Edits to a minibinder against a cyanobacterial STAS domain

A tyrosine is the only aromatic residue in the mostly helical site studied here, on a STAS domain-containing protein from Cyanophyceae. All structures and changes in binding were predicted by computation, and none was confirmed by measurement.

Target sequence: MTPSYIFEPTSGILSTNDAPDLLYWVSSSLDSGANFLLVDLAQITRIDSSGLGTLMIACNRVRRAGGTLALCSLNSQTQMQIERAGLLEKFDIYTDRREFESFISGDDDLNRYAF

Starting binder, 94 residues: SNEARNRAIREQQIIILRELLELVRDVLAGIKDDGYPEIRDLRRKYRKERDFYNREKDGDDSSKENRQRLADAIKELADAFGKVLILLGELAQQ

In the starting model, binder helix 2 lay along target Pro20, Leu23, Ile57 and Asn60, and its Glu19 and Glu22 formed salt bridges with target Arg61 and Arg64, respectively. Binder helix 4 met target Thr16, Ser49, Ser50 and Leu52. Each mutant was made from the best design so far, called the baseline, and its edits were discarded unless stated otherwise.

The E19T/G82T/G89F mutant was expected to bind far more weakly than the baseline. It could not be placed reliably on the target. Threonine lacks the charge with which binder Glu19 had engaged target Arg61. On helix 4, Gly82 had grazed target Ser49, Leu52 and Gly53, and Gly89 the stretch from Arg84 to Gly86, so added side chains may have lacked room.

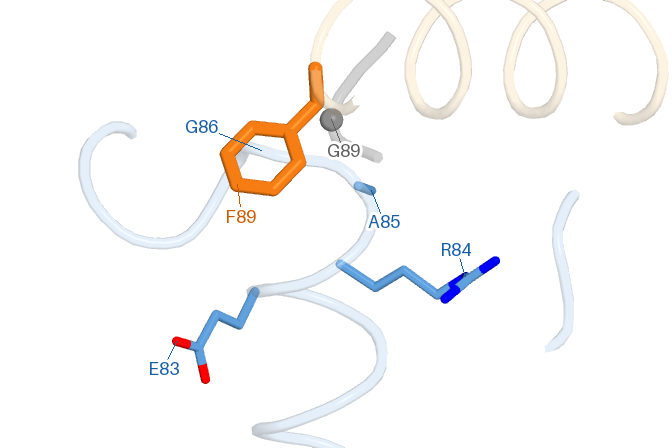
The G89F edit beside target Glu83, Arg84, Ala85 and Gly86, with the old side chain gray, the new one orange and target residues blue. Only one of the repeated predictions is pictured each time, with dashes for its possible hydrogen bonds; the text follows the consensus of the predictions, so the two can differ.

Q12N/G82S was predicted to render the binder much less potent, and its position on the target was uncertain. Binder Gln12, on helix 2, had hydrogen-bonded to the backbone of target Pro20. The shorter asparagine may not have reached it, or even serine may have been too large at binder position 82.

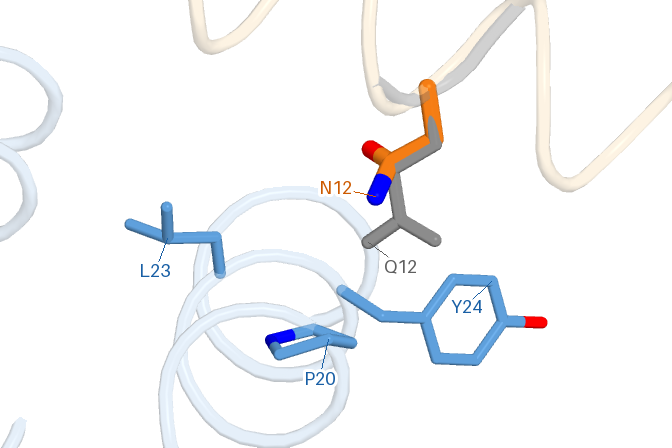
Q12N, laid onto the earlier design's pose, with target Pro20, Leu23 and Tyr24.

Judged against the baseline, I15R/K75E conferred diminished binding in the model. On helix 2, Ile15 had only brushed target Arg61, whereas the arginine packed against it, bringing like charges together. On helix 4, glutamate largely gave up the packing of Lys75 on target Thr16. Either change could have been costly.

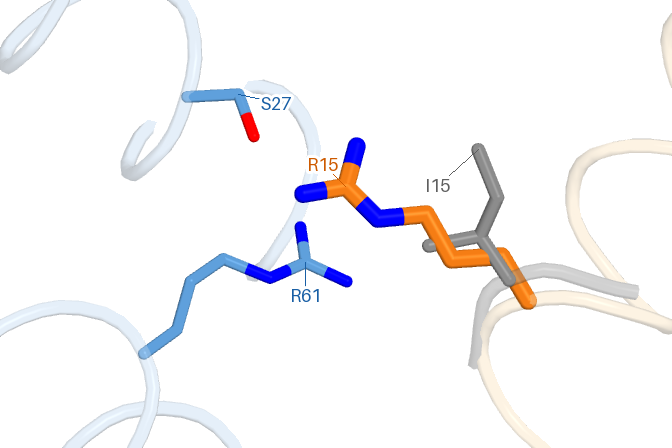
I15R with target Ser27 and Arg61.

Here E22D/L23D/L85V lowered predicted binding. The shortened Asp22 of helix 2 lost the salt bridge to target Arg64, and binder Asp23 took it over in place of the leucine's packing on target Asn60. On helix 4, Val85 packed on target Leu87 and Gln93 gained a hydrogen bond to the backbone of target Glu83. These gains perhaps could not offset replacing an interface leucine with a charge, which is costly to strip of water.

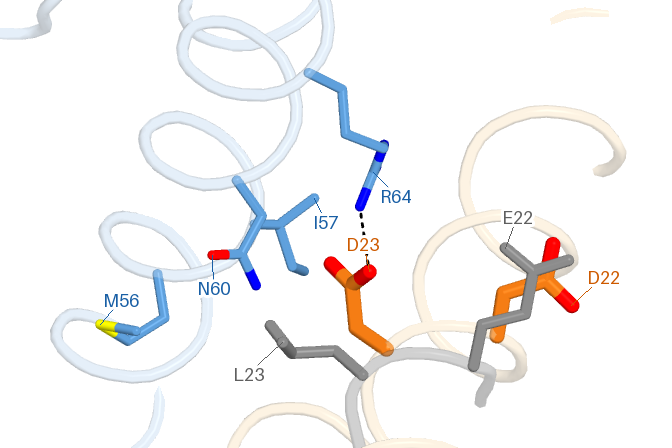
L23D and E22D with target Met56, Ile57, Asn60 and Arg64.

One would expect the next mutant, K75R/F81L/G89I, to bind much more weakly than the baseline. No dependable complex emerged. All three edits lay on helix 4, where Lys75 had rested on target Thr16 and Phe81 had lightly touched target Gly53 and Met56. Bulk at binder position 89 was again a plausible obstacle, although it was not tested alone.

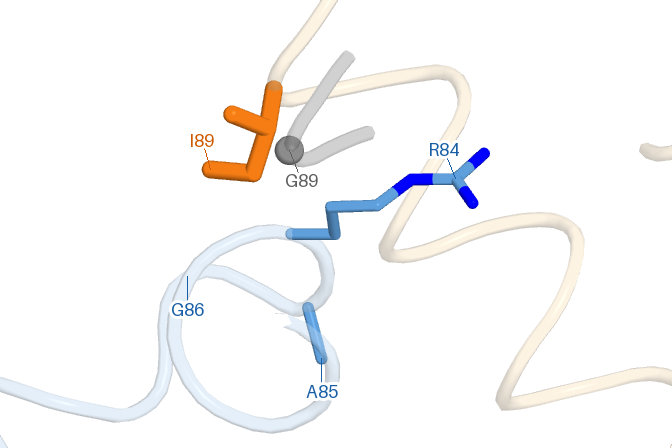
G89I with target Arg84, Ala85 and Gly86.

Modelling suggested that I15M/K83Q made the binder more potent, and both edits entered the baseline. On helix 4, Lys83 had scarcely reached target Ser49, whereas the neutral glutamine packed against it and formed a hydrogen bond. Met15 made no lasting contact. Binder Gln12 gained packing on target Pro20, while Lys75 and Asp79 lost theirs on target Thr16 and Ser50. The new hydrogen bond may have helped, but the edits were not separated.

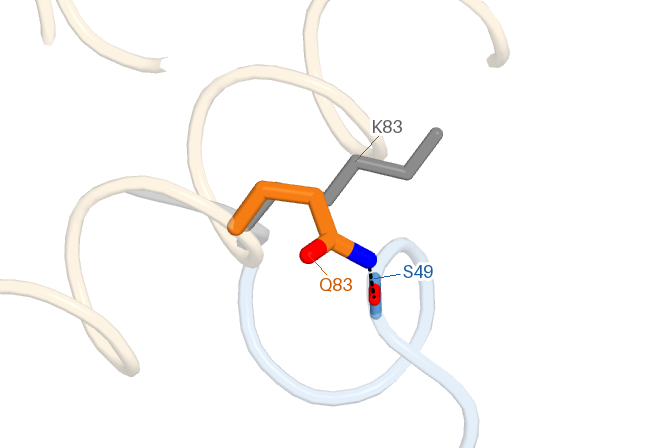
K83Q with target Ser49.

Relative to this new baseline, I16L/D79S/G82T conferred greatly diminished predicted binding, with no well-defined placement. Binder Ile16, on helix 2, had packed on target Leu23, and Asp79, on helix 4, had lain near target Ser49 and Ser50. The recurrence of an edit at binder Gly82 again suggested that the helix approached the target too closely there to admit a side chain.

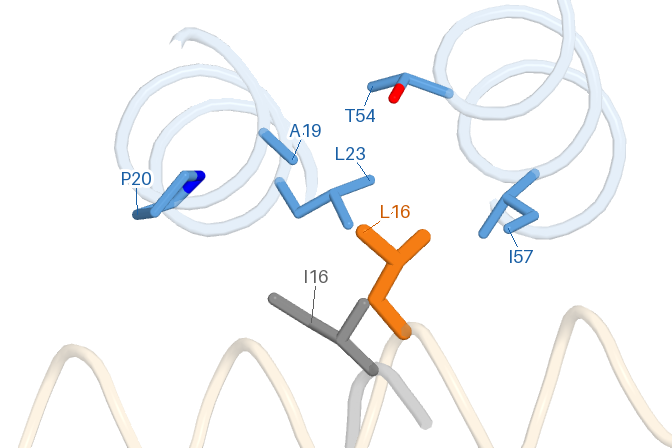
I16L with target Ala19, Pro20, Leu23, Thr54 and Ile57.

Q12F/Q93N sharply lowered computed binding. Binder Phe12 packed on target Pro20, Leu23 and Tyr24 but could not keep the glutamine's hydrogen bond. Near the end of helix 4, Asn93 lost a marginal contact with target Glu83 and Arg84, while the backbone of Asp79 gained a hydrogen bond to target Ser49. Broader nonpolar contact thus did not ensure a better prediction.

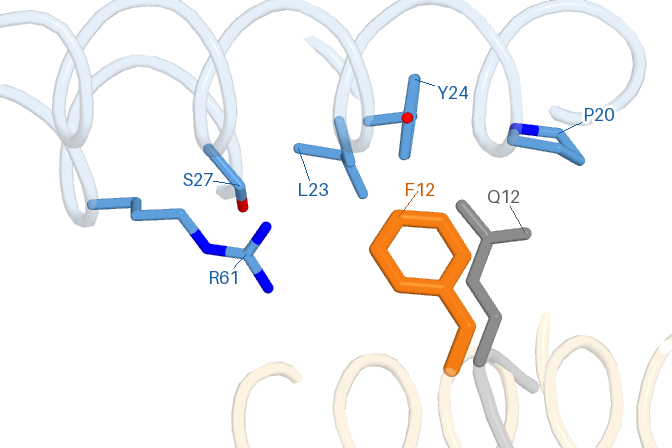
Q12F with target Pro20, Leu23, Tyr24, Ser27 and Arg61.

The E19F/I74Y/F81W mutant was expected to bind far less tightly than the baseline, and its orientation remained unresolved. It removed the binder's salt bridge to target Arg61 and enlarged two helix 4 residues, Ile74 near target Thr16 and Phe81 against target Gly53. Lost charge pairing and crowding were both possible causes.

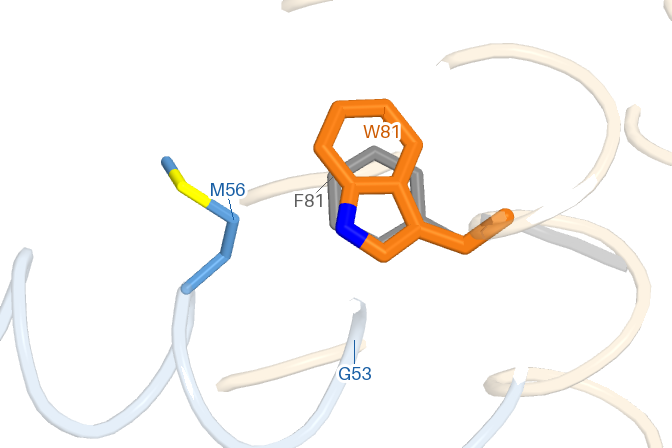
F81W, laid onto the earlier design's pose, with target Gly53 and Met56.

A8W/Q12F appeared from the prediction to leave the binder much less potent. In the loop before helix 2, Ala8 had made no stable contact, whereas tryptophan reached target Tyr24. Binder Phe12 packed on target Leu23 and Tyr24, abandoning Pro20 and its hydrogen bond. Binder Met15 and Asp79 gained packing on target Arg61 and Ser50, so a shortage of contact did not explain the result.

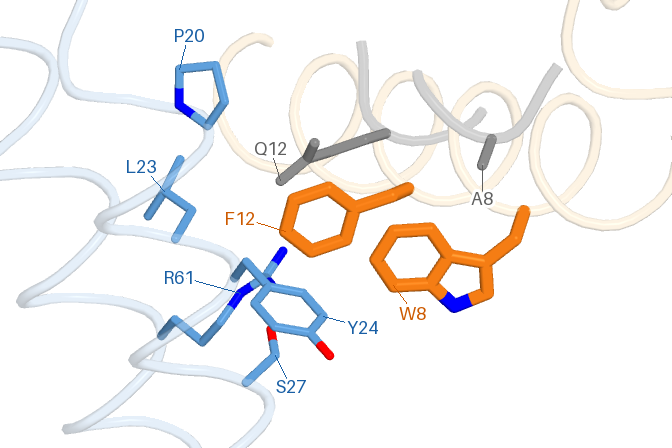
Q12F and A8W with target Pro20, Leu23, Tyr24, Ser27 and Arg61.

Against the baseline, Q12F/M15R conferred markedly diminished binding in the calculation. Binder Phe12 again traded a hydrogen bond for wider packing, and Arg15, like the methionine, found no steady partner. Binder Lys75 and Asp79 regained target Thr16 and Ser50. The repeated losses cast suspicion on the phenylalanine.

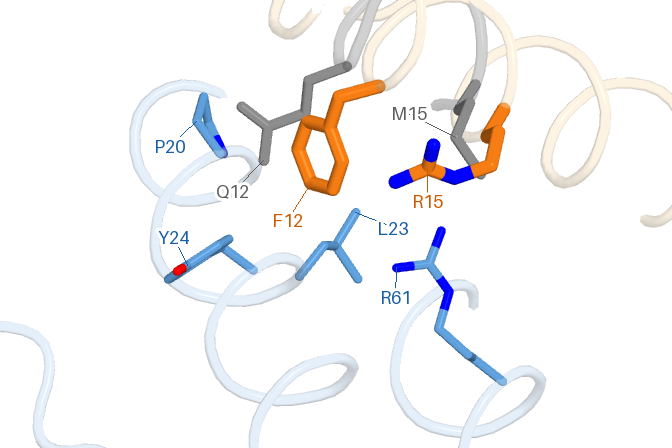
Q12F and M15R with target Pro20, Leu23, Tyr24 and Arg61.

In the next mutant, A8W/K75E greatly lowered predicted binding. Binder Trp8 again lay against target Tyr24, and Glu75 packed on target Thr16, which the lysine had only skimmed in this baseline. Binder Gln12, though unedited, lost its hydrogen bond and packing at target Pro20. The local contacts of the edited residues offered no explanation.

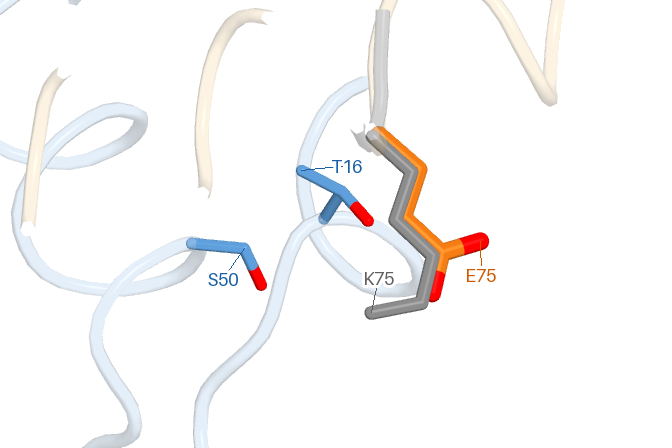
K75E with target Thr16 and Ser50.

One would expect A8W/M15R/Q83K to bind more tightly than the baseline, which it replaced. Binder Trp8 packed on target Tyr24, as now did Ile9 and Gln12, and Gln12 moved its hydrogen bond from target Pro20 to Ser27. Binder Arg15 formed a salt bridge with target Asp31, possibly offsetting its nearness to target Arg61. The restored Lys83 gave up the hydrogen bond to target Ser49, and binder Leu23 lost its packing on target Ile57. Because Trp8 and Arg15 had each appeared in poorer mutants, their value seemed to depend on the accompanying residues.

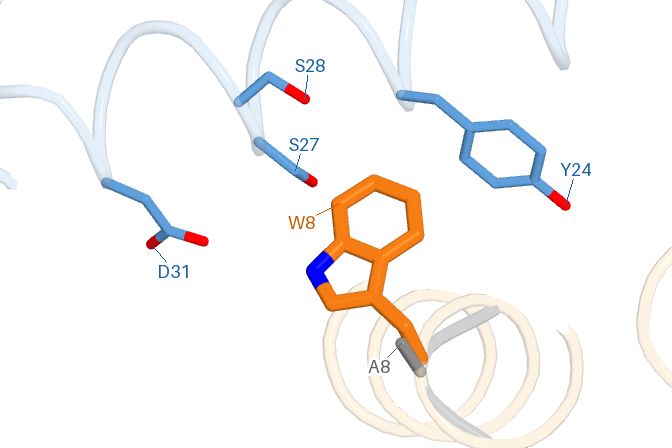
A8W, with the old binder laid onto the new pose, beside target Tyr24, Ser27, Ser28 and Asp31.

Q12F/E56Q was predicted to render the binder far less potent than the updated baseline. Binder Phe12 packed on target Leu23 and Tyr24 without the hydrogen bond to Ser27, and neighboring Ile9 and Gln13 lost contact with target Tyr24, although Lys75 regained target Thr16. Binder position 56, on helix 3, had no steady target contact before or after. The likelier cause was therefore the rigid ring at position 12 disturbing the local fit.

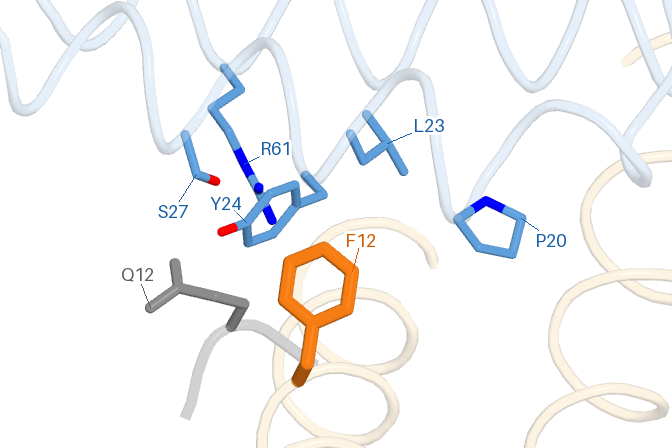
Q12F with target Pro20, Leu23, Tyr24, Ser27 and Arg61.

Compared with the baseline, Q12F/I16T conferred diminished computed binding. The same contacts were lost around binder Phe12. Binder Ile16 had packed on target Leu23, Tyr24 and Arg61, whereas threonine packed on Ile57 and hydrogen-bonded to Arg61. Binder Leu23, Lys75 and Phe81 gained packing on target Ile57, Thr16 and Met56, respectively. The decline was milder than in the other Phe12 mutants, hinting at partial compensation by the threonine.

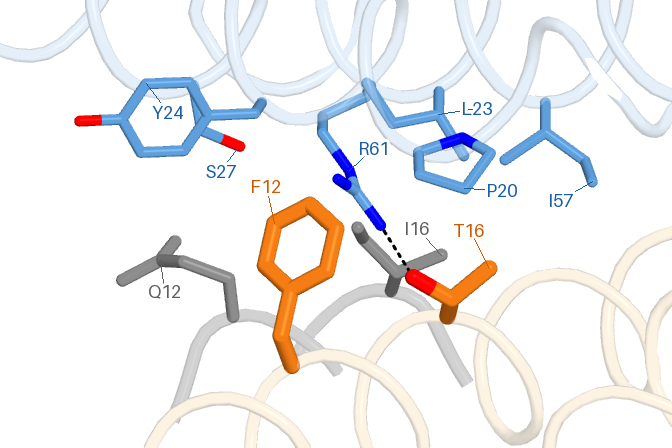
I16T and Q12F with target Pro20, Leu23, Tyr24, Ser27, Ile57 and Arg61.

Here S1N/K75E/Q93N lowered predicted binding steeply, and no trustworthy arrangement was obtained. The binder's terminal Ser1 had made no lasting contact, but Lys75 had packed on target Pro20 and Gln93 had hydrogen-bonded to the backbone of target Arg84. Charge reversal at the one helix 4 position or shortening at the other may have loosened the complex.

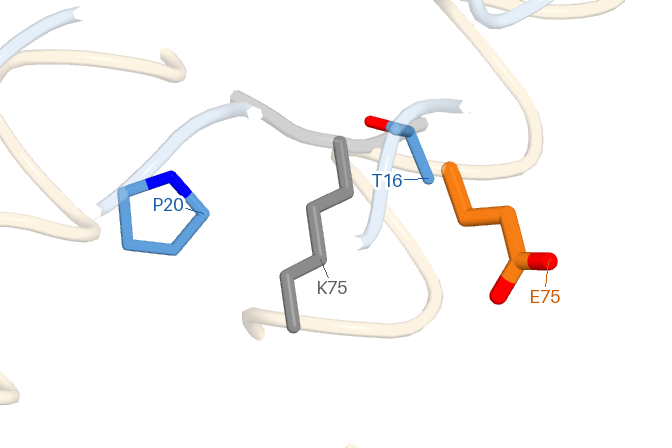
K75E with target Thr16 and Pro20.

The I9T/I16T/K64E mutant was expected to bind more tightly than the baseline, and all three edits were retained. Binder Thr16 packed on target Leu23 and Ile57 and hydrogen-bonded to Arg61, its methyl and hydroxyl suiting a spot where nonpolar and charged groups met. Loop residue Thr9 lost the isoleucine's contact with target Tyr24, and Glu64, on helix 4, remained without a partner. Binder Trp8 shifted from target Tyr24 toward Ala19, and Gln12 released Tyr24 and Ser27. Binder Arg7, on helix 1, now packed on that tyrosine and formed a salt bridge with target Asp21. No single edit could be credited.

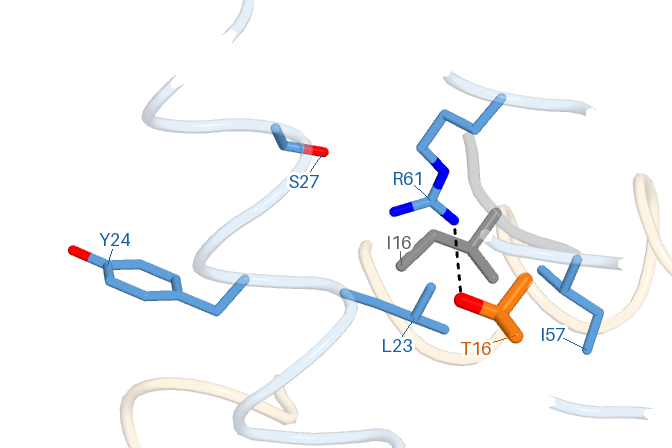
I16T with target Leu23, Tyr24, Ser27, Ile57 and Arg61.

By prediction, W8M/T16V/K83A left the binder much less potent than that baseline. Binder Trp8 had covered target Ala19, Pro20 and Leu23, whereas methionine reached only Pro20. Valine, similar in shape to threonine but lacking its hydroxyl, kept target Leu23 and lost Ile57 and the hydrogen bond to Arg61. Binder Ala83, like the lysine, hardly met target Ser49. Binder Arg7 and Lys75 also disengaged, while Ala78 gained target Ser50. The ring and the hydroxyl may both have mattered.

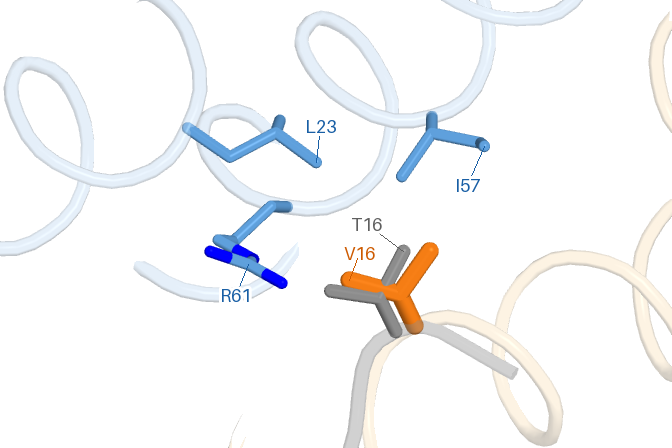
T16V with target Leu23, Ile57 and Arg61.

Judged against the baseline, R7Q/E19R/E90H conferred greatly diminished binding in the model. Binder Gln7 lost target Asp21 and Tyr24. Binder Arg19 forfeited the salt bridge to target Arg61 and lay against the like-charged Arg64, and Arg15 lost its packing on target Arg61. On helix 4, His90 only grazed target Arg84, with which the glutamate had formed a salt bridge. Every edit removed a charge pair, which probably accounted for the decline.

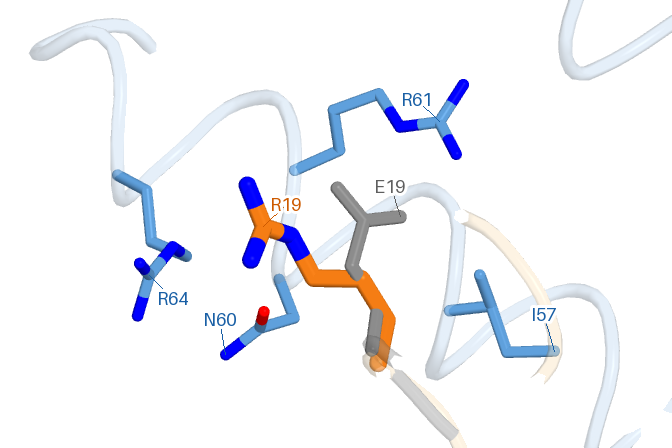
E19R with target Ile57, Asn60, Arg61 and Arg64.

The best design overall was the baseline established by I9T/I16T/K64E. It differed from the start by A8W/I9T/I15R/I16T/K64E and was predicted to bind far better, with a confidently modelled interface.

Final binder: SNEARNRWTREQQIRTLRELLELVRDVLAGIKDDGYPEIRDLRRKYRKERDFYNREKDGDDSSEENRQRLADAIKELADAFGKVLILLGELAQQ

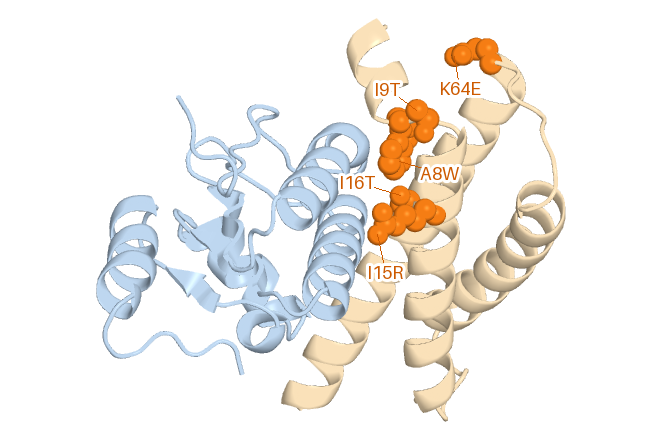
The whole final complex, with the target pale blue, the binder pale orange and side chains that differ from the start as orange spheres.

Taken together, the predictions favored acidic binder residues at positions 19, 22 and 90, facing target Arg61, Arg64 and Arg84, and arginine at position 7, facing target Asp21 and Tyr24. They favored tryptophan at position 8 over target Ala19, Pro20 and Leu23, and threonine at position 16 between the nonpolar surface and target Arg61. Binder Leu20, Leu23, Phe81 and Ile86 supplied nonpolar packing across target Leu52, Met56 and Ile57, while Lys75 rested on target Thr16 and Asp79 hydrogen-bonded to target Ser49. Binder Arg15 was accommodated near target Arg61, with a hydrogen bond to target Ser27. Although edits were always tested in combination, the predictions argued against phenylalanine at binder position 12, glutamate at 75, a charge at 23, loss of the acid at 19, and anything larger than glycine at 82 or 89.